Mutations in a minibinder against thiol peroxidase

The target was thiol peroxidase from Mycoplasmatota: MERTVTLGHLPLTLHGKEAELGQQINLVGAKAGGFVQEKVARNHEFAVLGVFPSINTNVCDLQVLELGKLSEKYTDFDFFTFSVDLPSALGEYKAGHPTGRVELYSDYYNRNVGVQLGVLINELHLLARGLFILDKDNKVVYKQINDVVSSQADFPKLEAELKKLSK

The starting binder was: SPFHRHLDHYEEFIRENYRETRRQYRRIRRLRRRVRGKEEPSIRDYEALHRIFFSALRRVFGLNP

In silico complex, binder last:
Amino acid sequence: MERTVTLGHLPLTLHGKEAELGQQINLVGAKAGGFVQEKVARNHEFAVLGVFPSINTNVCDLQVLELGKLSEKYTDFDFFTFSVDLPSALGEYKAGHPTGRVELYSDYYNRNVGVQLGVLINELHLLARGLFILDKDNKVVYKQINDVVSSQADFPKLEAELKKLSK
Amino acid sequence: SPFHRHLDHYEEFIRENYRETRRQYRRIRRLRRRVRGKEEPSIRDYEALHRIFFSALRRVFGLNP
């Protein structure tokens, strides 16, 4: 079945299949300010992973800032984001904004993470908006993908899940 | 190369929305000429491509794509 999201009134399609709970994700991308493809380092049992279309839009900005606040509250979690923004743009954003403990990664080279999560938008080659939680083996244990790309992610739902896992 | 796939997709989007993106169309055509024959596009080529495309997105959808 074709999966769709909307950007404004424009219907768009998501590439491939949505990641399933328990699916292991190969987290490789370019860290903000770098350019080399590298495996995302894990330091904690669970990680929060945000995805979004572009860091230089109002909604993506607020998503990263909210993740930053949560990263200071839930210090026993890793926090990462993926978008197709170039690592230099992510580096500039990180230098100028309070991103807390969030590490910003770029999927620019081959959209590998976006494809595995099932959030690559076929028509735009950007990522949809979503939040995931991964276990220590990078298996998906929580997922939410916005139907309306321009709407903010459901952070109350995410935090309810973080409270369950932090105990 | 993933770069040329991105270039083709972005140019197609810009062309389909030419009325709003005439400046971006000229810019992406210039970029295509600049990268012709390059075996491996540079980081600056990627920067130029993304800057052009995001500018086009803002023109077509307003400030928040």

All structures and effects on binding described here were computed predictions, not measurements.

1. The binder was changed by E47K, in its second helix, and what followed was weaker predicted binding. The mutation reversed a negative charge, but neither version could be placed reliably on the target, so no contact explained the loss. The starting design stayed.

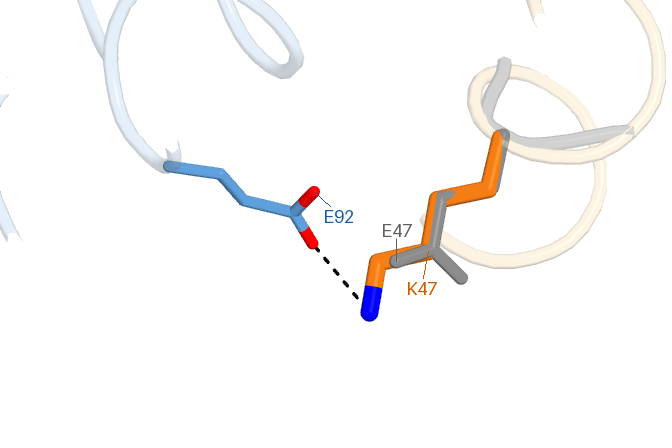
E47K near target E92, with the old binder laid onto the new pose, the old side chain in gray, the new one in orange and the target residue in blue. Only one of the repeated predictions is pictured each time, with dashes for its possible hydrogen bonds; some don't hold up in repeat predictions, and the text doesn't count them.

2. The takeaway for H50V, also in the second helix, was that predicted binding deteriorated. Valine is smaller than histidine and generally less comfortable in a helix, but with both poses uncertain, the cause remained open. H50 was kept.

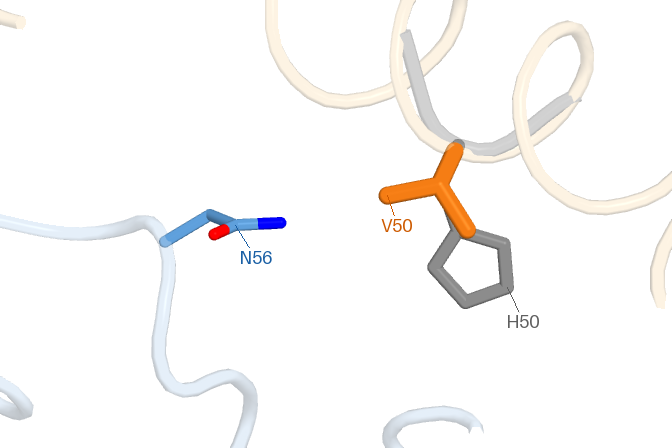
H50V near target N56, with the old binder laid onto the new pose.

3. The modeled complex suggested that H6Y, in the first helix, left binding about level with the best design so far. Neither ring gave a dependable pose from which to read contacts, and the histidine stayed.

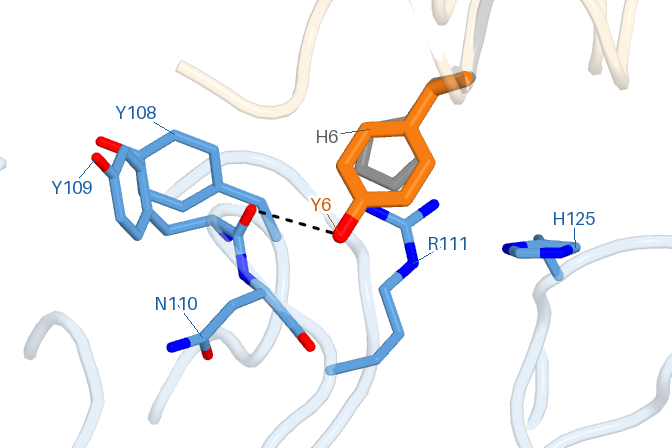
H6Y with target Y108, Y109, N110, R111 and H125.

4. The second helix was changed by Y46I, with no net effect on predicted binding. The isoleucine rested against target Y108, whereas the tyrosine version had no trustworthy placement. That hydrophobic contact brought no clear advantage, and the mutation was set aside.

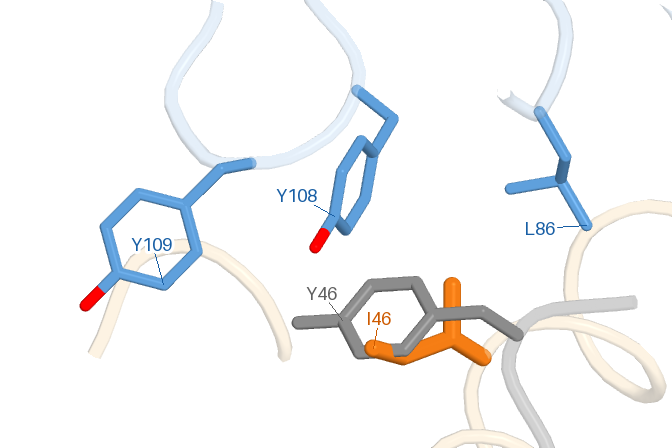
Y46I with target L86, Y108 and Y109.

5. For N64T, in the binder's C-terminal loop, the takeaway was that predicted binding held steady. This variant could be placed on the target, but its threonine made no lasting contact there, consistent with a neutral exchange of small polar residues. N64 remained.

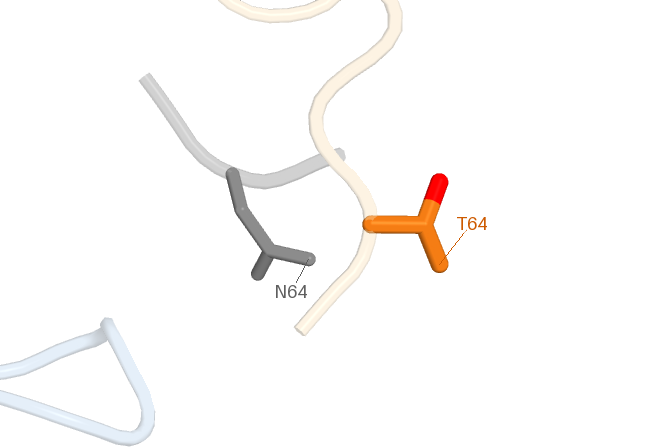
N64T, with the old binder laid onto the new pose and no target residue close enough to draw.

6. The modeled complex suggested that L63D, in the same loop, tightened binding, and this variant became the best design so far. The previously uncertain binder now had a defined pose, with D63 just grazing target T57 and N58. An aspartate may have suited these polar neighbors better than a greasy leucine, although so light a touch hardly explained the gain.

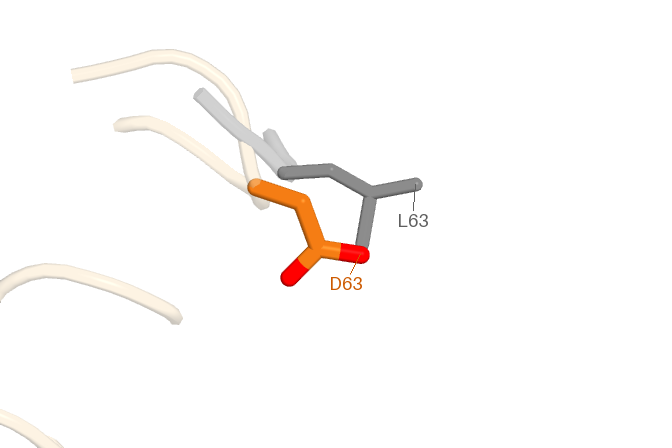
L63D, with no target residue close enough to draw.

7. The binder, now carrying D63, was changed by H6L, and predicted binding was impaired. H6 had hydrogen-bonded to the backbone of target Y108 and Y109, and to target R111 and H125, while also lying against R111. A leucine side chain can make none of those bonds, which may be why the pose became uncertain. H6 was retained.

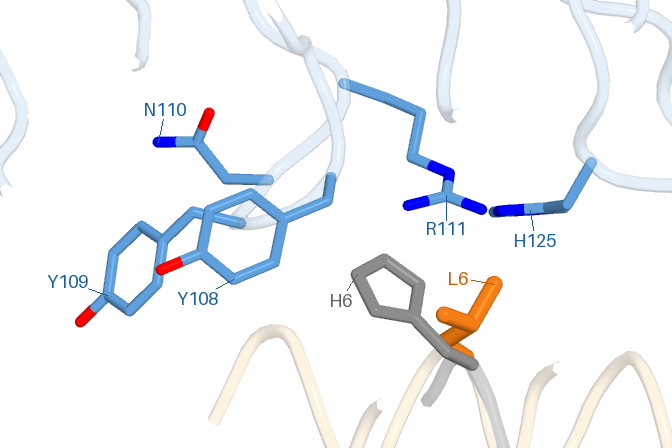
H6L with target Y108, Y109, N110, R111 and H125.

8. The takeaway for E47R was that predicted binding deteriorated sharply. E47 had leaned on target L86, and with arginine the binder had no reliable placement. Since lysine had also done harm in step 1, this position seemed to disfavor long, positively charged side chains. The glutamate stayed.

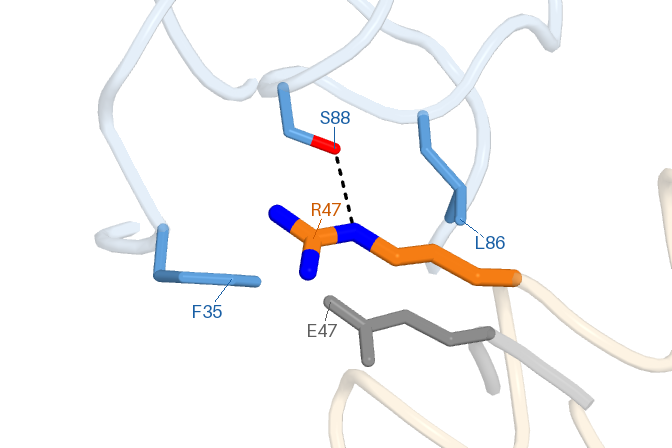
E47R with target F35, L86 and S88.

9. The modeled complex suggested that F13I, in the first helix, loosened binding relative to the best design so far. F13 had packed against target L124, while the isoleucine variant lacked a well-defined pose. Hydrophobicity alone was apparently not enough, and the ring's reach or flat face may have mattered. F13 was kept.

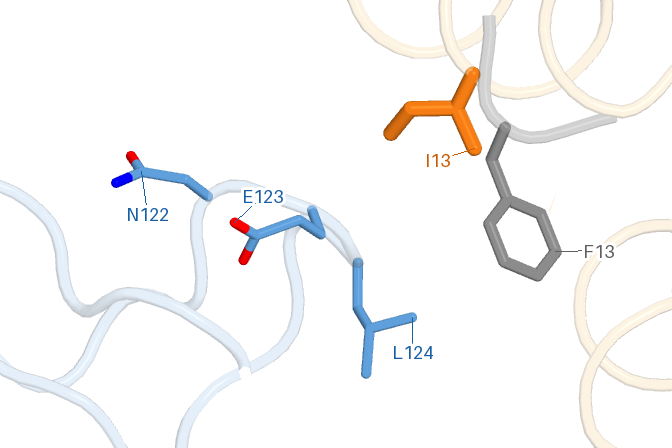
F13I with target N122, E123 and L124.

10. The second helix was changed by F54Y, and no net effect on predicted binding followed. Tyrosine preserved the ring's packing against target S54 and L126 and added a hydrogen bond to target D85. That bond may only have repaid the cost of taking polar groups out of water. The mutation was not carried forward.

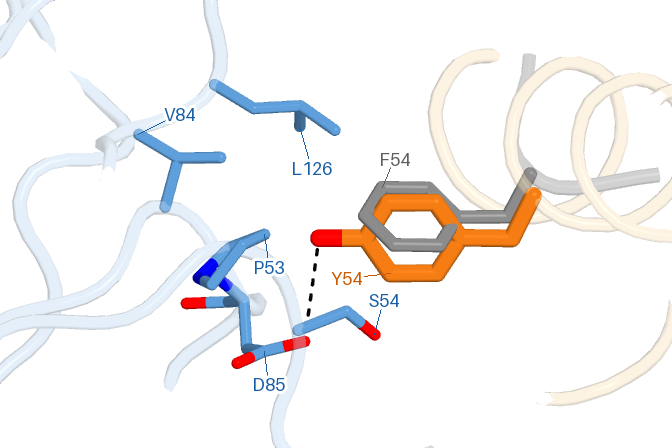
F54Y with target P53, S54, V84, D85 and L126.

11. For Y10E, in the first helix, the takeaway was poorer predicted binding. Y10 had hydrogen-bonded to target R111 and rested on target L124 and H125; glutamate replaced all this with a salt bridge to R111. Elsewhere, binder F61 gained contact with target L124, and binder P65 lost contact with target T57. The charge pair apparently could not make up for the ring's packing, so Y10 stayed.

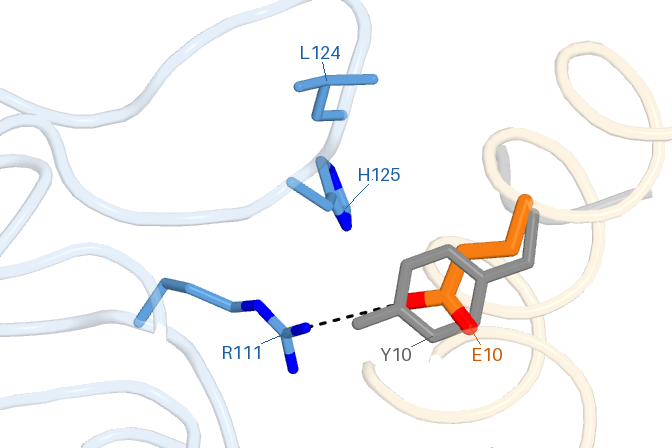
Y10E with target R111, L124 and H125.

12. The modeled complex suggested that H9E, in the first helix, tightened binding greatly, making this the best design so far. Binder H9 had hydrogen-bonded to target H125 and packed against it. Glutamate kept the packing and traded the bond for a salt bridge to target R111. Binder F61 and P65 gained contacts with target L124 and L126, respectively, while binder H6 lost its hydrogen bonds to R111 and to the backbone of target Y108 and Y109. The likely advantage over step 11 was that R111 received an acidic partner while the binder kept its Y10 ring.

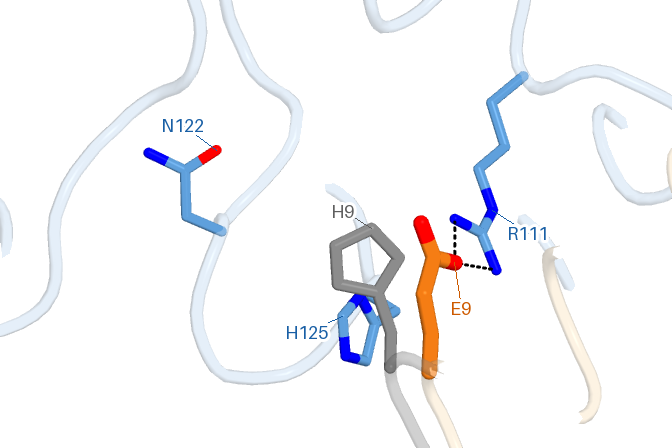
H9E with target R111, N122 and H125.

13. The binder, now carrying E9 and D63, was changed by H50M, and predicted binding weakened. Both side chains lay against target L86. Binder Y10, Y46 and F53 gained contacts with target R111, Y109 and H125, respectively, while binder P65 lost its contact with target L126. These shifts did not clearly explain the result, but together with H50V it hinted that a simple hydrophobic side chain could not replace the polar ring. H50 remained.

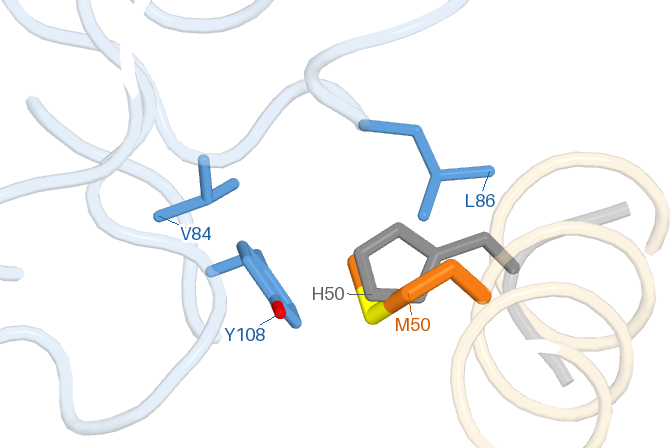
H50M with target V84, L86 and Y108.

14. The takeaway for H6Q was a steep decline in predicted binding. Glutamine kept the histidine's packing against target R111 and restored hydrogen bonds to the backbone of target Y108 and Y109, while binder F53 gained contact with target H125. The contacts did not explain the loss, and they cautioned against attributing step 7 to hydrogen bonding alone. H6 stayed.

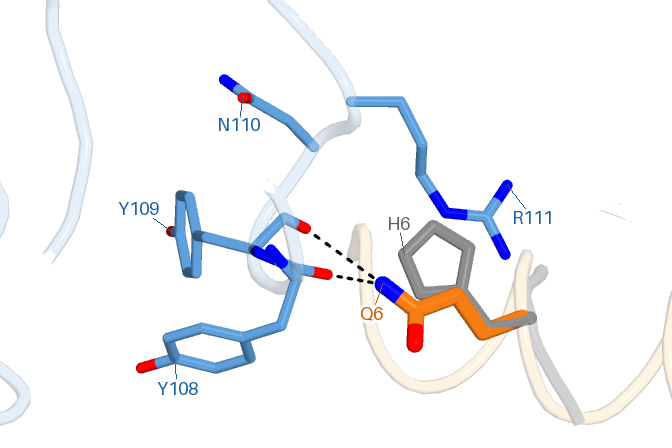
H6Q with target Y108, Y109, N110 and R111.

15. The modeled complex suggested that R59A, in the second helix, did not appreciably change binding. Neither the long, charged arginine nor the small alanine touched the target consistently, so there was probably little to gain or lose. R59 was left in place.

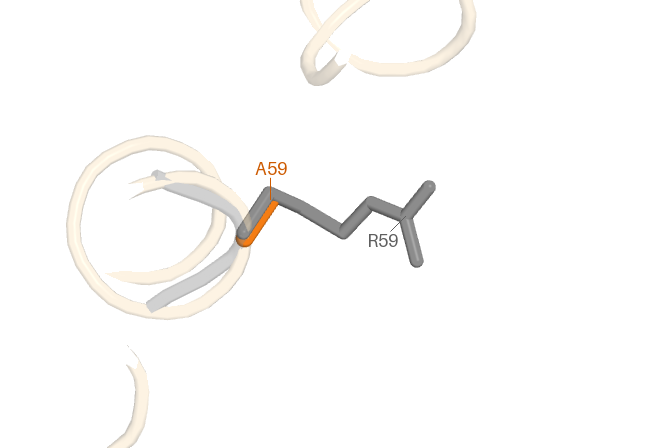
R59A, with no target residue close enough to draw.

16. The binder was changed by Y10K, and what followed was a severe impairment of predicted binding. The tyrosine's hydrogen bond to target R111 and packing against target H125 gave way to a positive charge close to R111. Binder H6 regained its bonds to the backbone of target Y108 and Y109, and binder F54 met target S54, but binder P65 lost target L126. Both replacements of Y10 removed the ring, and lysine probably added repulsion. Y10 was kept.

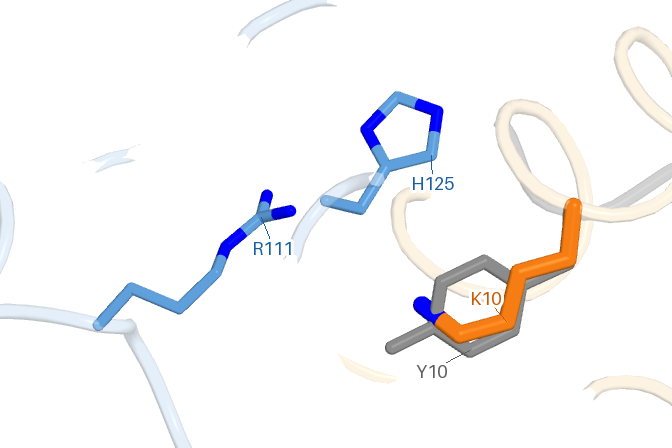
Y10K with target R111 and H125.

17. For F61D, late in the second helix, the takeaway was that predicted binding deteriorated badly. F61 had nestled against three target leucines, L7, L10 and L124, and with aspartate no dependable pose remained. A short, charged side chain was presumably a poor match for this oily patch. F61 stayed.

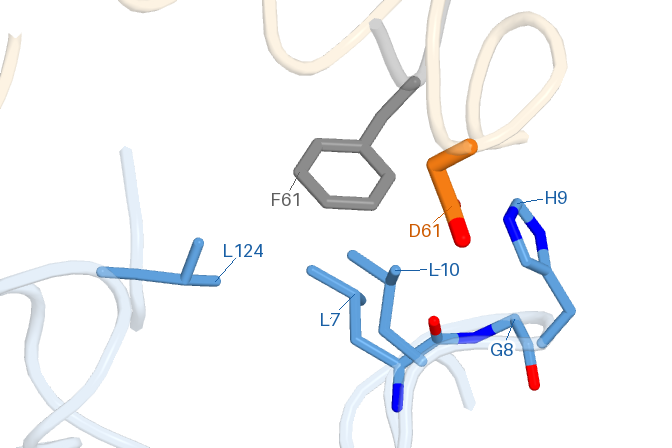
F61D with target L7, G8, H9, L10 and L124.

18. The modeled complex suggested that P65W, at the binder's C-terminus, tightened binding, and the mutation was kept. Proline had touched only target L126. Tryptophan spread across target L7, P53, S54, T57, L126 and S150, and its backbone hydrogen-bonded to T57 and to the backbone of target N58 and V59. Binder H6 and E47 gained hydrogen bonds to target R111 and S88, respectively, and binder F13 gained packing against target L124. The large indole probably covered surface that proline could not reach, anchoring the tail.

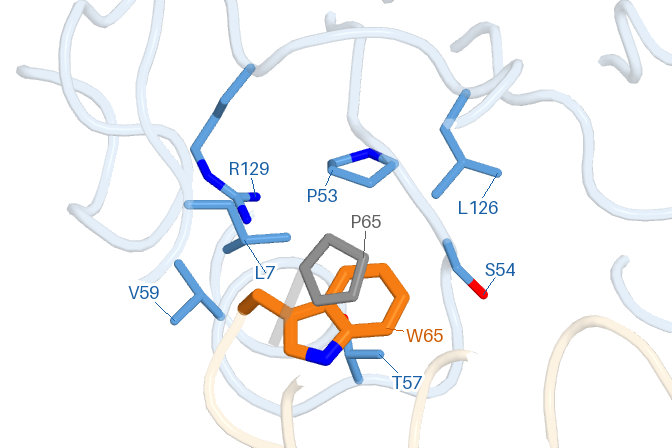
P65W with target L7, P53, S54, T57, V59, L126 and R129, the old binder laid onto the new pose.

The best design overall combined H9E, L63D and P65W, and had a confidently modeled interface and far better predicted binding than the start: SPFHRHLDEYEEFIRENYRETRRQYRRIRRLRRRVRGKEEPSIRDYEALHRIFFSALRRVFGDNW

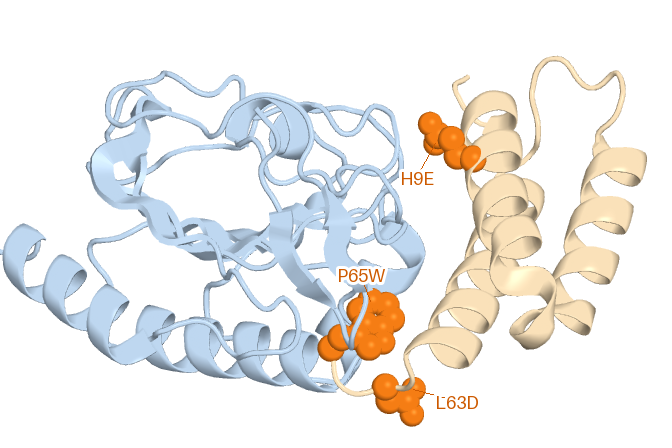
The whole final complex, with the target in pale blue, the binder in pale orange and the side chains that differ from the start as orange spheres.

Around target R111 and H125, the predictions favored an acid flanked by rings on the binder's first helix: E9 for the salt bridge, with H6 and Y10 for packing and hydrogen bonds. The acid's placement mattered, since glutamate helped at position 9 and hurt at position 10.

Against the target's leucines, they favored large hydrophobic side chains. Binder F13 and F61 shared target L124, with F61 also covering target L7 and L10, while binder F54, L57 and W65 gathered on target L126. Tyrosine served about as well at position 54, and L57 was never varied. Beside target L86, the preferred binder residues were E47 and H50. In the tail, the predictions favored a small acid at position 63 and a large aromatic at position 65, both of which ended with backbone hydrogen bonds to target N58.

The changes to avoid, by these predictions, were positive charge at binder position 10 or 47, loss of the aromatic ring at 10, 13 or 61, leucine or glutamine at 6, and valine or methionine at 50. Extra hydrogen bonds alone, as F54Y and H6Q showed, did not guarantee better predicted binding.